Side-chain replacements in a nanobody designed against a MazF family protein

The surface this nanobody covers is built from several strands, a long loop carrying an exposed leucine, a second loop and a short stretch of helix. Hydrophobic patches lie among charged side chains and accessible backbone groups. The target is a bacterial MazF family transcriptional regulator. All structures and binding effects described here are computed, with none measured.

Target sequence: MAAFGRASVVLVEFPFSDLSKTKLRPAVVLAQANQQDWFLCQITSNAGIDDKAIEIKDTDFVTGSLRQKSFARPDKIFTGHEVLINRRVGILRDDATSKLIEVVVSILRQK

Starting nanobody: QVQLQESGGGLVQAGGSLRLSCTTSGLTDDIFYMSWFRQAPGEEREFVGAIQIRLGRTDYADSVKGRFTISRDNAKNTFYLQMNSLKTEDTAVYYCAARVPTADYSDYEQDYWGQGTQVTVSS

A model of the two together, with the target as the first chain:
């Protein structure tokens, strides 16, 4: 049983290709993929030119917060093993989580 | 605060082997990543290898792959760099570093560095 689930905002140990740049990065937990793997959506402090980025505001949290202005990136989803989830830093409201997931689903269904 | 101490450096002939140790103390429970770097005189610090603590994954710079191995001993809070088939080009000061999450900041992690240990490989 993980201390997190759908709507959790977590810090993930996200290794680069050569591990020389492994860092903690925030992500939103979208769904459980299997017993030990979770679908995650990247969070960034700098949306840059990403027109799909969704701002995560303090009012979007039921508990917790992120320490800086943050954006979920619905086109940057990945599967993470739960061992790499360092800790939970917050939980998003149901409406905020659903909005994010609808954008992810929309991206996946594009024709 | 995490403190790091390297040991095991010294003089060794080319083709020889040496094992470096990095002993950690302080608030070590949060360390999630350990790495080794080296710096030769007049050069920039160079990544040697790293271990991702929770999965035990290791990775190495191309120049040392197949010759160097990182391992750990949790009971002693100690990380090792086993160096085999040493070359004169491996002569450098070797540093260990530990990465931990941080709580009061603009970033999510912080690095702590050891003081370094000299390795000299003679021909």
């Amino acid at each position: 049983m993980a201390a997190f689930g759908r709507a959790s905002v977590v810090l993930v140990e996200f290794p680069f290709s050569d591990l020389s740049k492994t860092k903690l990065r925030p992500a939103v937990v979208l769904a459980q993929a299997n017993q030990q793997d979770w679908f995650l959506c990247q969070i960034t402090s700098n949306a840059g030119i990403d027109d799909k980025a969704i701002e995560i505001k303090d009012t979007d949290f039921v508990t917790g917060s992120l320490r800086q202005k943050s954006f979920a990136r619905p086109d940057k989803i990945f599967t993470g093993h739960e061992v790499l989830i360092n800790r939970r830093v917050g939980i998003l409201r149901d409406d905020a989580t659903s909005k994010l997931i609808e954008v992810v689903v929309s991206i996946l269904r594009q024709k | 605060q995490v403190q790091l101490q390297e040991s095991g450096g010294g003089l060794v002939q080319a083709g020889g082997s040496l094992r470096l140790s990095c002993t950690t103390s302080g608030l070590t429970d949060d360390i999630f990543y350990m790495s080794w770097f080296r710096q030769a005189p007049g050069e920039e610090r160079e990544f040697v290898g790293a271990i991702q603590i929770r999965l035990g994954r290791t990775d190495y710079a191309d120049s040392v792959k197949g010759r160097f191995t990182i391992s750990r001993d949790n009971a002693k809070n100690t990380f090792y760099l086993q160096m085999n088939s040493l070359k004169t080009e491996d002569t450098a000061v070797y540093y260990c570093a530990a990465r931990v999450p941080t709580a009061d900041y603009s970033d999510y992690e912080q690095d702590y560095w050891g003081q370094g240990t000299q390795v000299t490989v003679s021909s």

Numbering runs sequentially along each chain, without an antibody scheme. Each variant is compared with the parent, the best design up to that point.

At the start, the binder's CDR1 sets Phe32 against target Glu13 and Leu24, and Tyr33 against Leu19 and Thr22. CDR2 reaches target Leu19 and the helix residues Val83 and Leu84. CDR3 lies over target Leu11, Thr22 to Leu24, Pro26 and Arg67.

Y105P/E109D, both in CDR3, is favored by the calculation and becomes the parent. Binder Pro105 gives up the tyrosine's contact with target Arg67 but makes a backbone hydrogen bond to Gln68. Asp109 keeps the glutamate's hydrogen bond to the target's Leu24 backbone, and adds contact with Leu24 and a salt bridge to Lys23. The shorter acid may place its charge better, though either replacement could supply the gain.

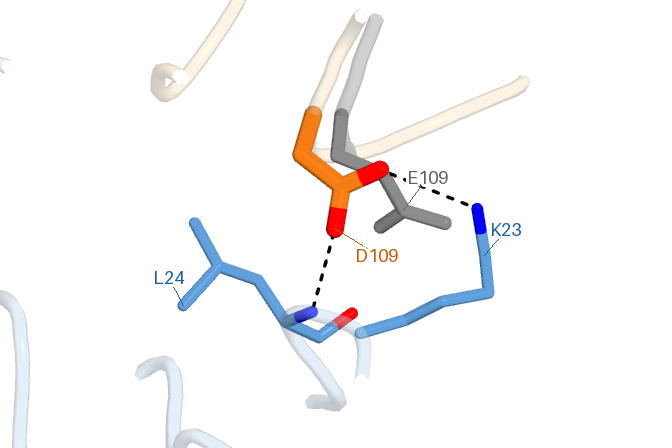
E109D beside target Lys23 and Leu24, with the old side chain gray, the new one orange and target residues blue. Dashes in these pictures mark polar contacts in a single prediction; the text goes by what most predictions agree on, which may be fewer bonds.

R54H/R99K is neither favored nor disfavored, so the parent stays. In CDR2, His54 only grazes target Val83 and Glu13. In CDR3, Lys99 touches target Thr22 without the arginine's hydrogen bond, and brings positive charge near Lys23. A new hydrogen bond from binder Arg57 to the target's Phe16 backbone may offset these costs.

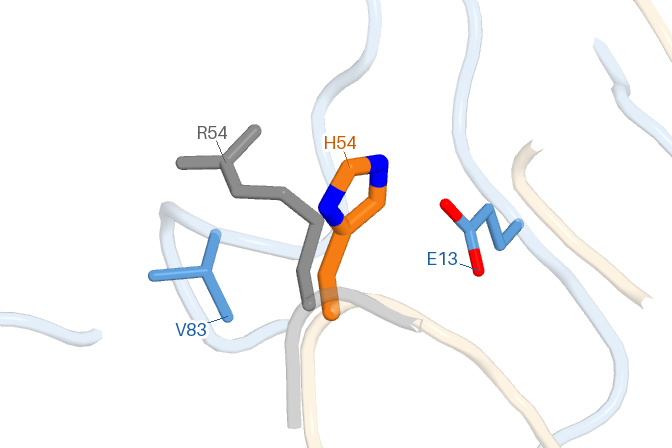
R54H with target Glu13 and Val83.

L55K/Y108K is strongly disfavored, and the calculation cannot place the binder reliably. In the parent, CDR2's Leu55 rests against target Phe16, Val83 and Leu84, while CDR3's Tyr108 covers Leu11, Leu24 and Pro26. Both patches are nonpolar and would probably do little to compensate a lysine for losing water.

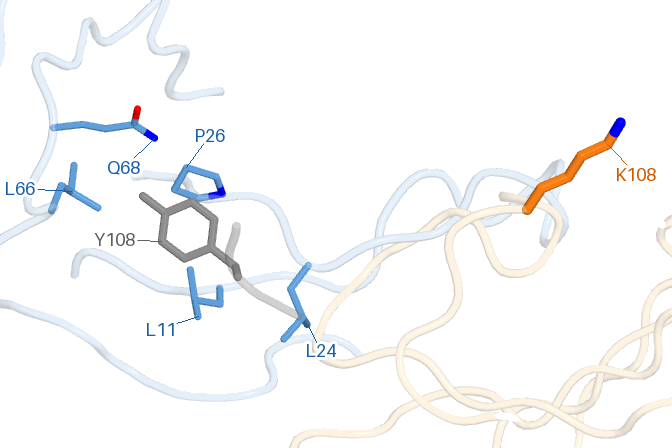
Y108K overlaid on the parent's pose, near target Leu11, Leu24 and Pro26.

The calculation also heavily disfavors R57I/P101V. CDR2's Arg57 lies against target Phe16, whereas isoleucine merely brushes Leu19. CDR3's Val101 keeps the proline's contact with target Leu24 and adds Arg87, but binder Arg54 and Leu55 lose their contacts with Val83 and Leu84. Weaker coverage of that helix may be the cost.

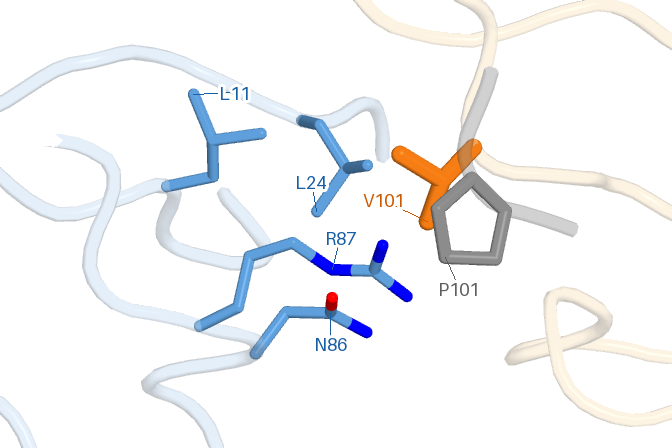
P101V with target Leu24 and Arg87.

R57Y/D59I, within CDR2, is sharply disfavored and leaves the binding arrangement uncertain. It alters the binder's contact with target Phe16 and removes Asp59, which touches Leu19 and hydrogen-bonds to its backbone. Isoleucine would relieve repulsion from target Asp18, but its side chain cannot form a hydrogen bond.

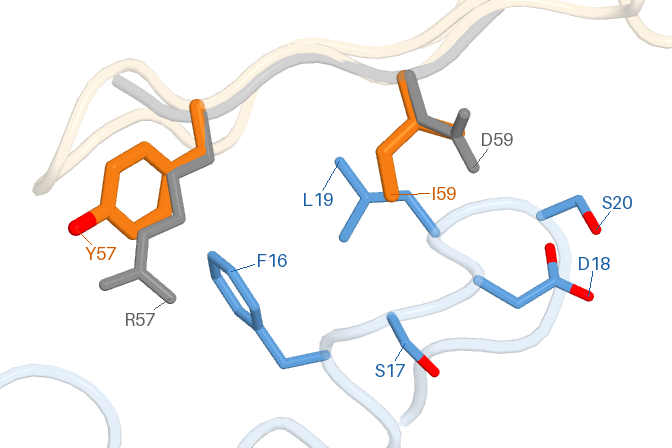
R57Y/D59I overlaid on the parent's pose, along target Phe16 to Ser20.

F32Y/R54V is disfavored by a wide margin, with no dependable model of the complex. Tyrosine adds a hydroxyl to the binder ring that meets target Glu13 and Leu24, and valine may be too short to reach Val83 as Arg54 does. Their effects cannot be separated.

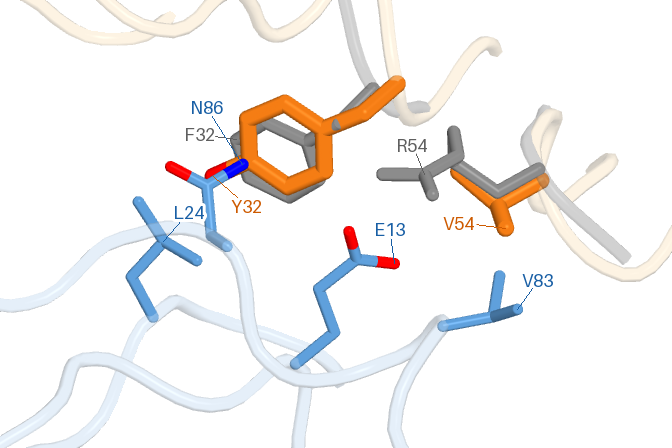
F32Y/R54V overlaid on the parent's pose, near target Glu13, Leu24 and Val83.

For R54L/Y108K, the result is strongly unfavorable, again without a settled placement. Leucine might seem a natural partner for target Val83, but it arrives with a lysine in place of the ring covering Leu11, Leu24 and Pro26. This variant therefore says little about binder position 54 alone.

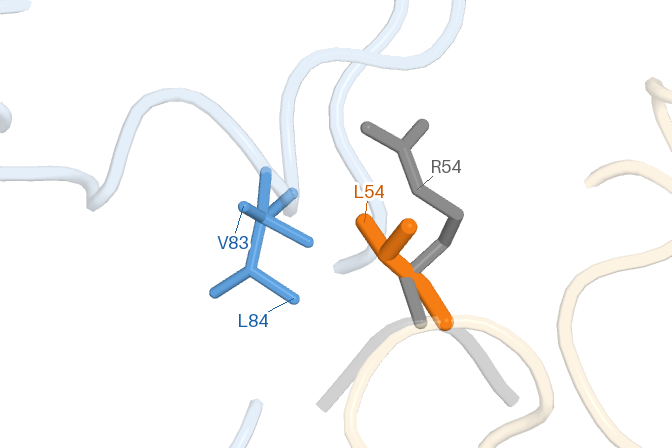
R54L overlaid on the parent's pose, beside target Val83 and Leu84.

D59R/Y108V is heavily disfavored and yields no trustworthy complex. Reversing the charge at binder position 59 could attract target Asp18, but arginine is much longer than the aspartate that bonds to the Leu19 backbone. Valine at 108 is hydrophobic, yet probably too small to span the tyrosine's patch.

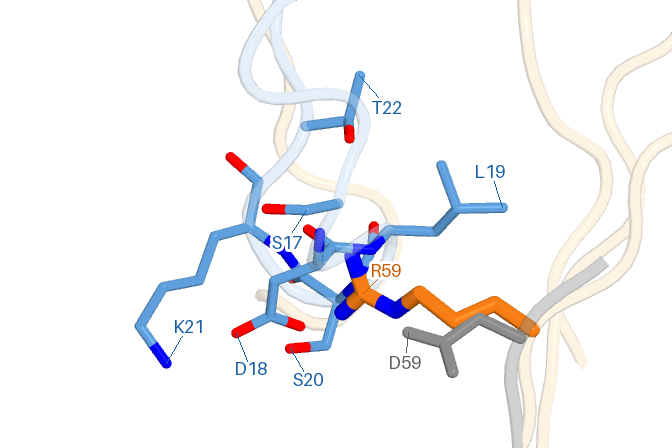
D59R overlaid on the parent's pose, near target Asp18 and Leu19.

With A50M/Y108Q, the calculation strongly disfavors the design and finds no clear docking position. CDR2's small Ala50 already touches target Leu19, so methionine may crowd it. Glutamine puts a flexible, polar side chain where the binder's ring meets nonpolar surface.

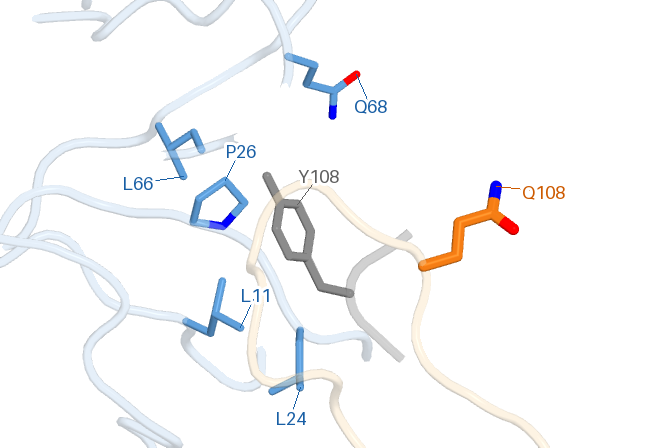
Y108Q overlaid on the parent's pose, near target Leu11, Leu24 and Pro26.

I51A/R99P is greatly disfavored, and its placement is unreliable. CDR2's Ile51 hardly reaches target Leu19, though it may support the nanobody's own fold. Proline cannot reproduce the hydrogen bond from binder Arg99 to the target's Thr22 backbone, and it constrains the base of CDR3.

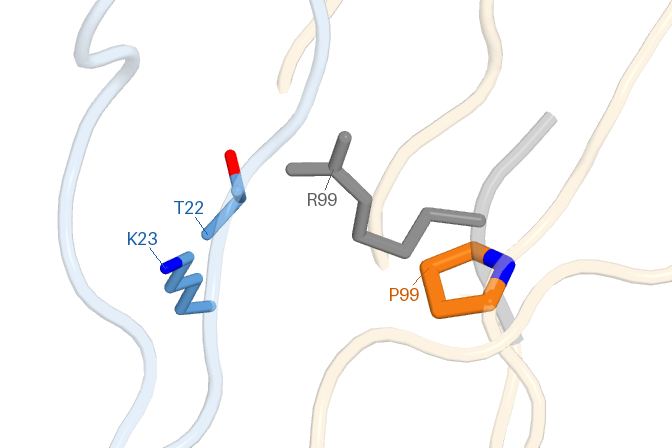
R99P with target Thr22 and Lys23.

The pair P105W/D109Y is strongly disfavored, leaving no well-defined complex. Both replacements add large rings to CDR3. Tyrosine cannot form the aspartate's salt bridge with target Lys23, and tryptophan may reshape the backbone that bonds to Gln68.

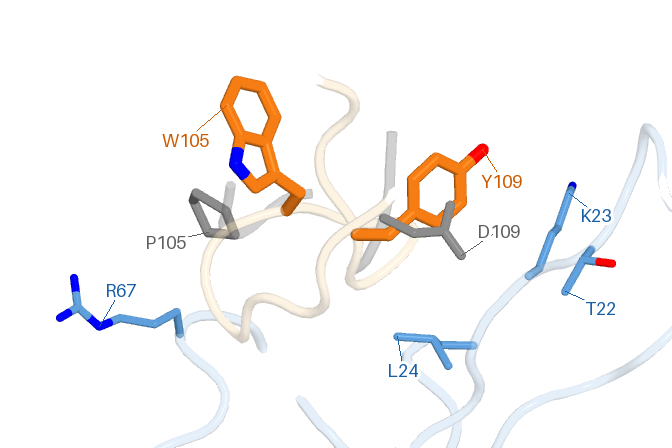
P105W/D109Y with target Lys23, Leu24 and Arg67.

Q52R/A103G is disfavored. CDR2's Gln52 hydrogen-bonds to target Glu13 and touches Leu84, whereas the arginine here contacts only Pro15. Binder Tyr33 also shifts from target Leu19 to Lys21. A new backbone hydrogen bond from CDR3's Gly103 to target Arg67 apparently does not make up for these losses.

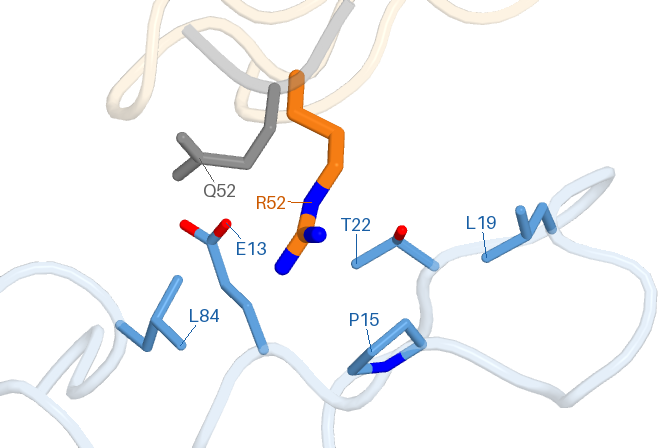
Q52R with target Glu13, Pro15 and Leu84.

The calculation disfavors T58L/Y108L severely and cannot settle on an arrangement. CDR2's Thr58 has only a marginal contact with target Leu19, which casts suspicion on the loss of Tyr108 without proving it responsible. Leucine keeps the hydrophobic character but lacks the ring's broad, flat face.

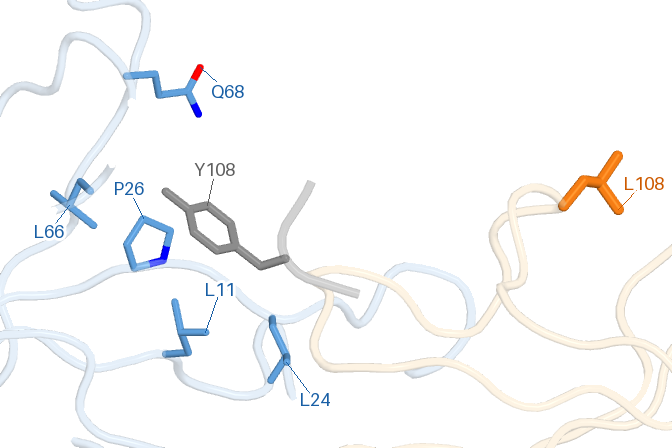
Y108L overlaid on the parent's pose, near target Leu11, Leu24 and Pro26.

I51G/Y108D is strongly disfavored, with the binder's position unresolved. Glycine strips away the side chain at binder position 51 and may loosen CDR2. Aspartate sets a small, charged group against target Leu11, Leu24 and Pro26, a poor chemical match.

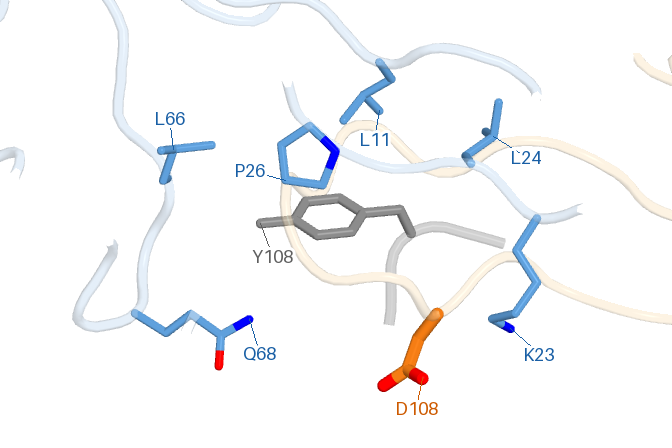
Y108D overlaid on the parent's pose, near target Leu11, Leu24 and Pro26.

Y33L/Q52R is favored by the calculation and becomes the new parent. Binder Leu33 still touches target Leu19, although the tyrosine's hydrogen bond there and its Thr22 contact are gone. Arg52 replaces the glutamine's hydrogen bond to target Glu13 with a salt bridge, bonds to the Pro15 and Phe16 backbone, and lies against Phe16, Leu19 and Leu84. The binder's framework Phe47 gains contact with Leu19, while Pro105 loses its bond to Gln68.

The same arginine made none of these contacts in Q52R/A103G. The smaller residue at 33 may give it room, although the two variants also differ at 103. A replacement has to be judged together with its neighbors.

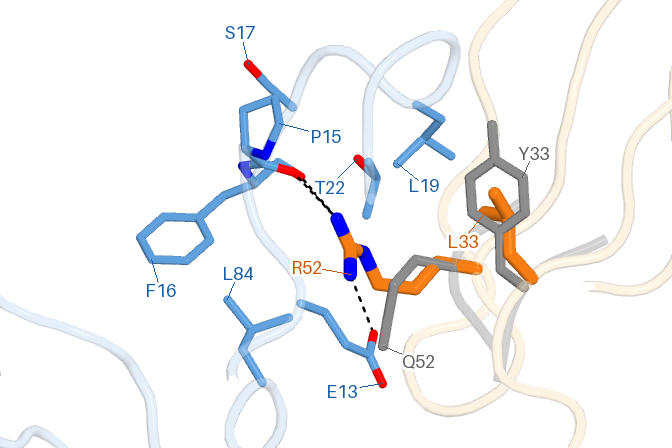
Y33L/Q52R with target Glu13, Pro15, Phe16 and Leu19.

Against this parent, V100A/P101A is heavily disfavored and gives no credible placement. Binder Pro101 touches target Leu24 and Arg87, and alanine offers less surface and less rigidity. Val100 has no stable target contact, so the interface does not explain any part it plays.

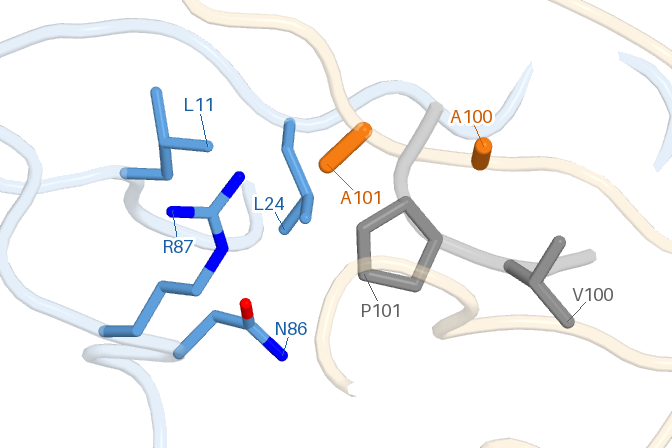
V100A/P101A with target Leu24 and Arg87.

R57K/D109E, despite preserving both charges, is strongly disfavored. Lys57 loses the arginine's faint contact with target Leu19. Glu109 keeps the hydrogen bond to target Leu24 but loses the Lys23 salt bridge, as in the starting design. Binder Arg52 also loses its bonds to the Pro15 and Phe16 backbone, so the damage extends beyond position 109.

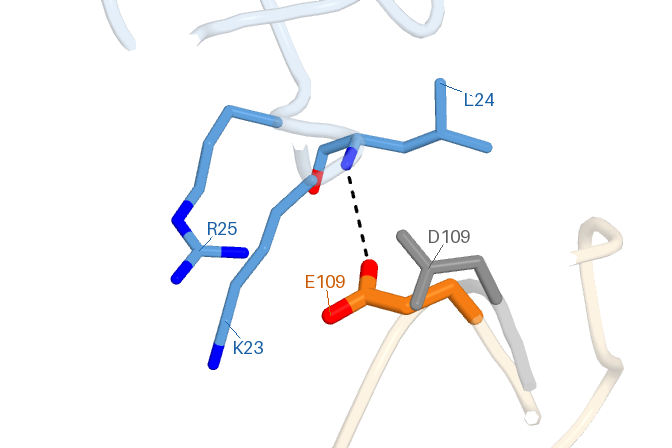
D109E with target Lys23 and Leu24.

P105L/Y108S is disfavored by a large margin, and the complex is poorly defined. Binder Pro105 now only skims target Arg67 and Gln68, though it may still shape CDR3. Serine is far too small to cover Leu11, Leu24, Pro26 and Arg67 as Tyr108 does in this parent.

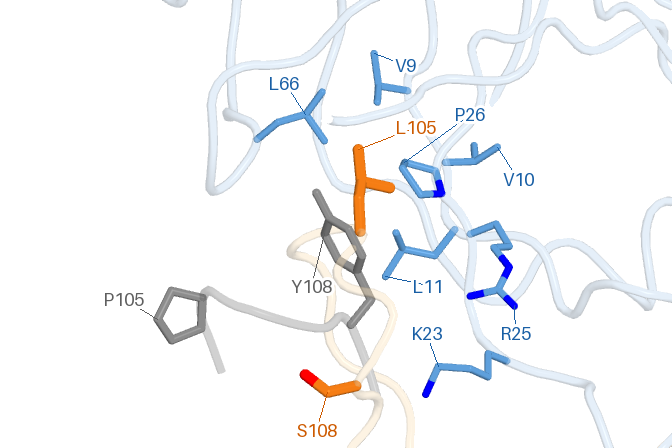
P105L/Y108S overlaid on the parent's pose, near target Leu11 and Pro26.

The calculation strongly disfavors L33N/D109G and offers no reliable orientation. Asparagine puts a polar amide beside target Leu19, while glycine removes the carboxylate that pairs with Lys23. Either could account for the result.

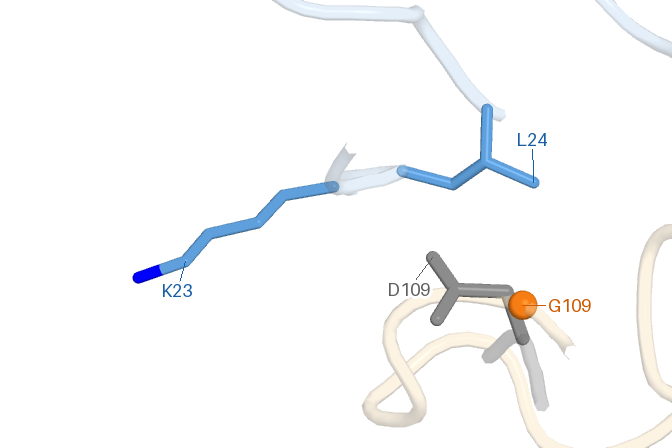
D109G with target Lys23 and Leu24.

The best design overall carries Y33L/Q52R/Y105P/E109D. The calculation favors it greatly over the start, although its predicted interface is only moderately certain.

Final nanobody: QVQLQESGGGLVQAGGSLRLSCTTSGLTDDIFLMSWFRQAPGEEREFVGAIRIRLGRTDYADSVKGRFTISRDNAKNTFYLQMNSLKTEDTAVYYCAARVPTADPSDYDQDYWGQGTQVTVSS

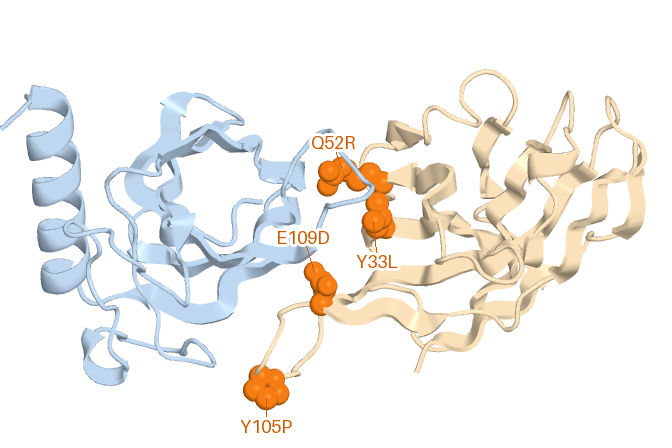
The final complex, with the target pale blue, the binder pale orange and side chains that differ from the start as orange spheres.

The predictions favor a binder that covers this target's nonpolar patches and meets nearby charges at the right distance. Tyr108 spreads over target Leu11, Leu24 and Pro26, with Phe32 and Pro101 also against Leu24. Every variant lacking Tyr108 is strongly disfavored, although each carries a second replacement and none tries another aromatic. Target Leu19 is enclosed by binder Leu33, Phe47 and a small Ala50, while Arg54 and Leu55 cover Val83.

Among polar contacts, the predictions favor arginine at binder position 52, when paired with Leu33, to reach target Glu13 and the loop backbone. They favor a short acid at 109 for target Lys23, introduced together with Pro105. Binder Asp107 also pairs with Lys23 and Asp30 with Arg87, though neither is varied. Asp59 and Arg99 hydrogen-bond to the target backbone at Leu19 and Thr22.

The changes to avoid, on these predictions, are charged or polar side chains on the nonpolar patches, smaller residues at 108, and loss of the acid at 59 or 109. Even replacements that preserve charge need care, because this surface appears to depend on side-chain length and shape as well.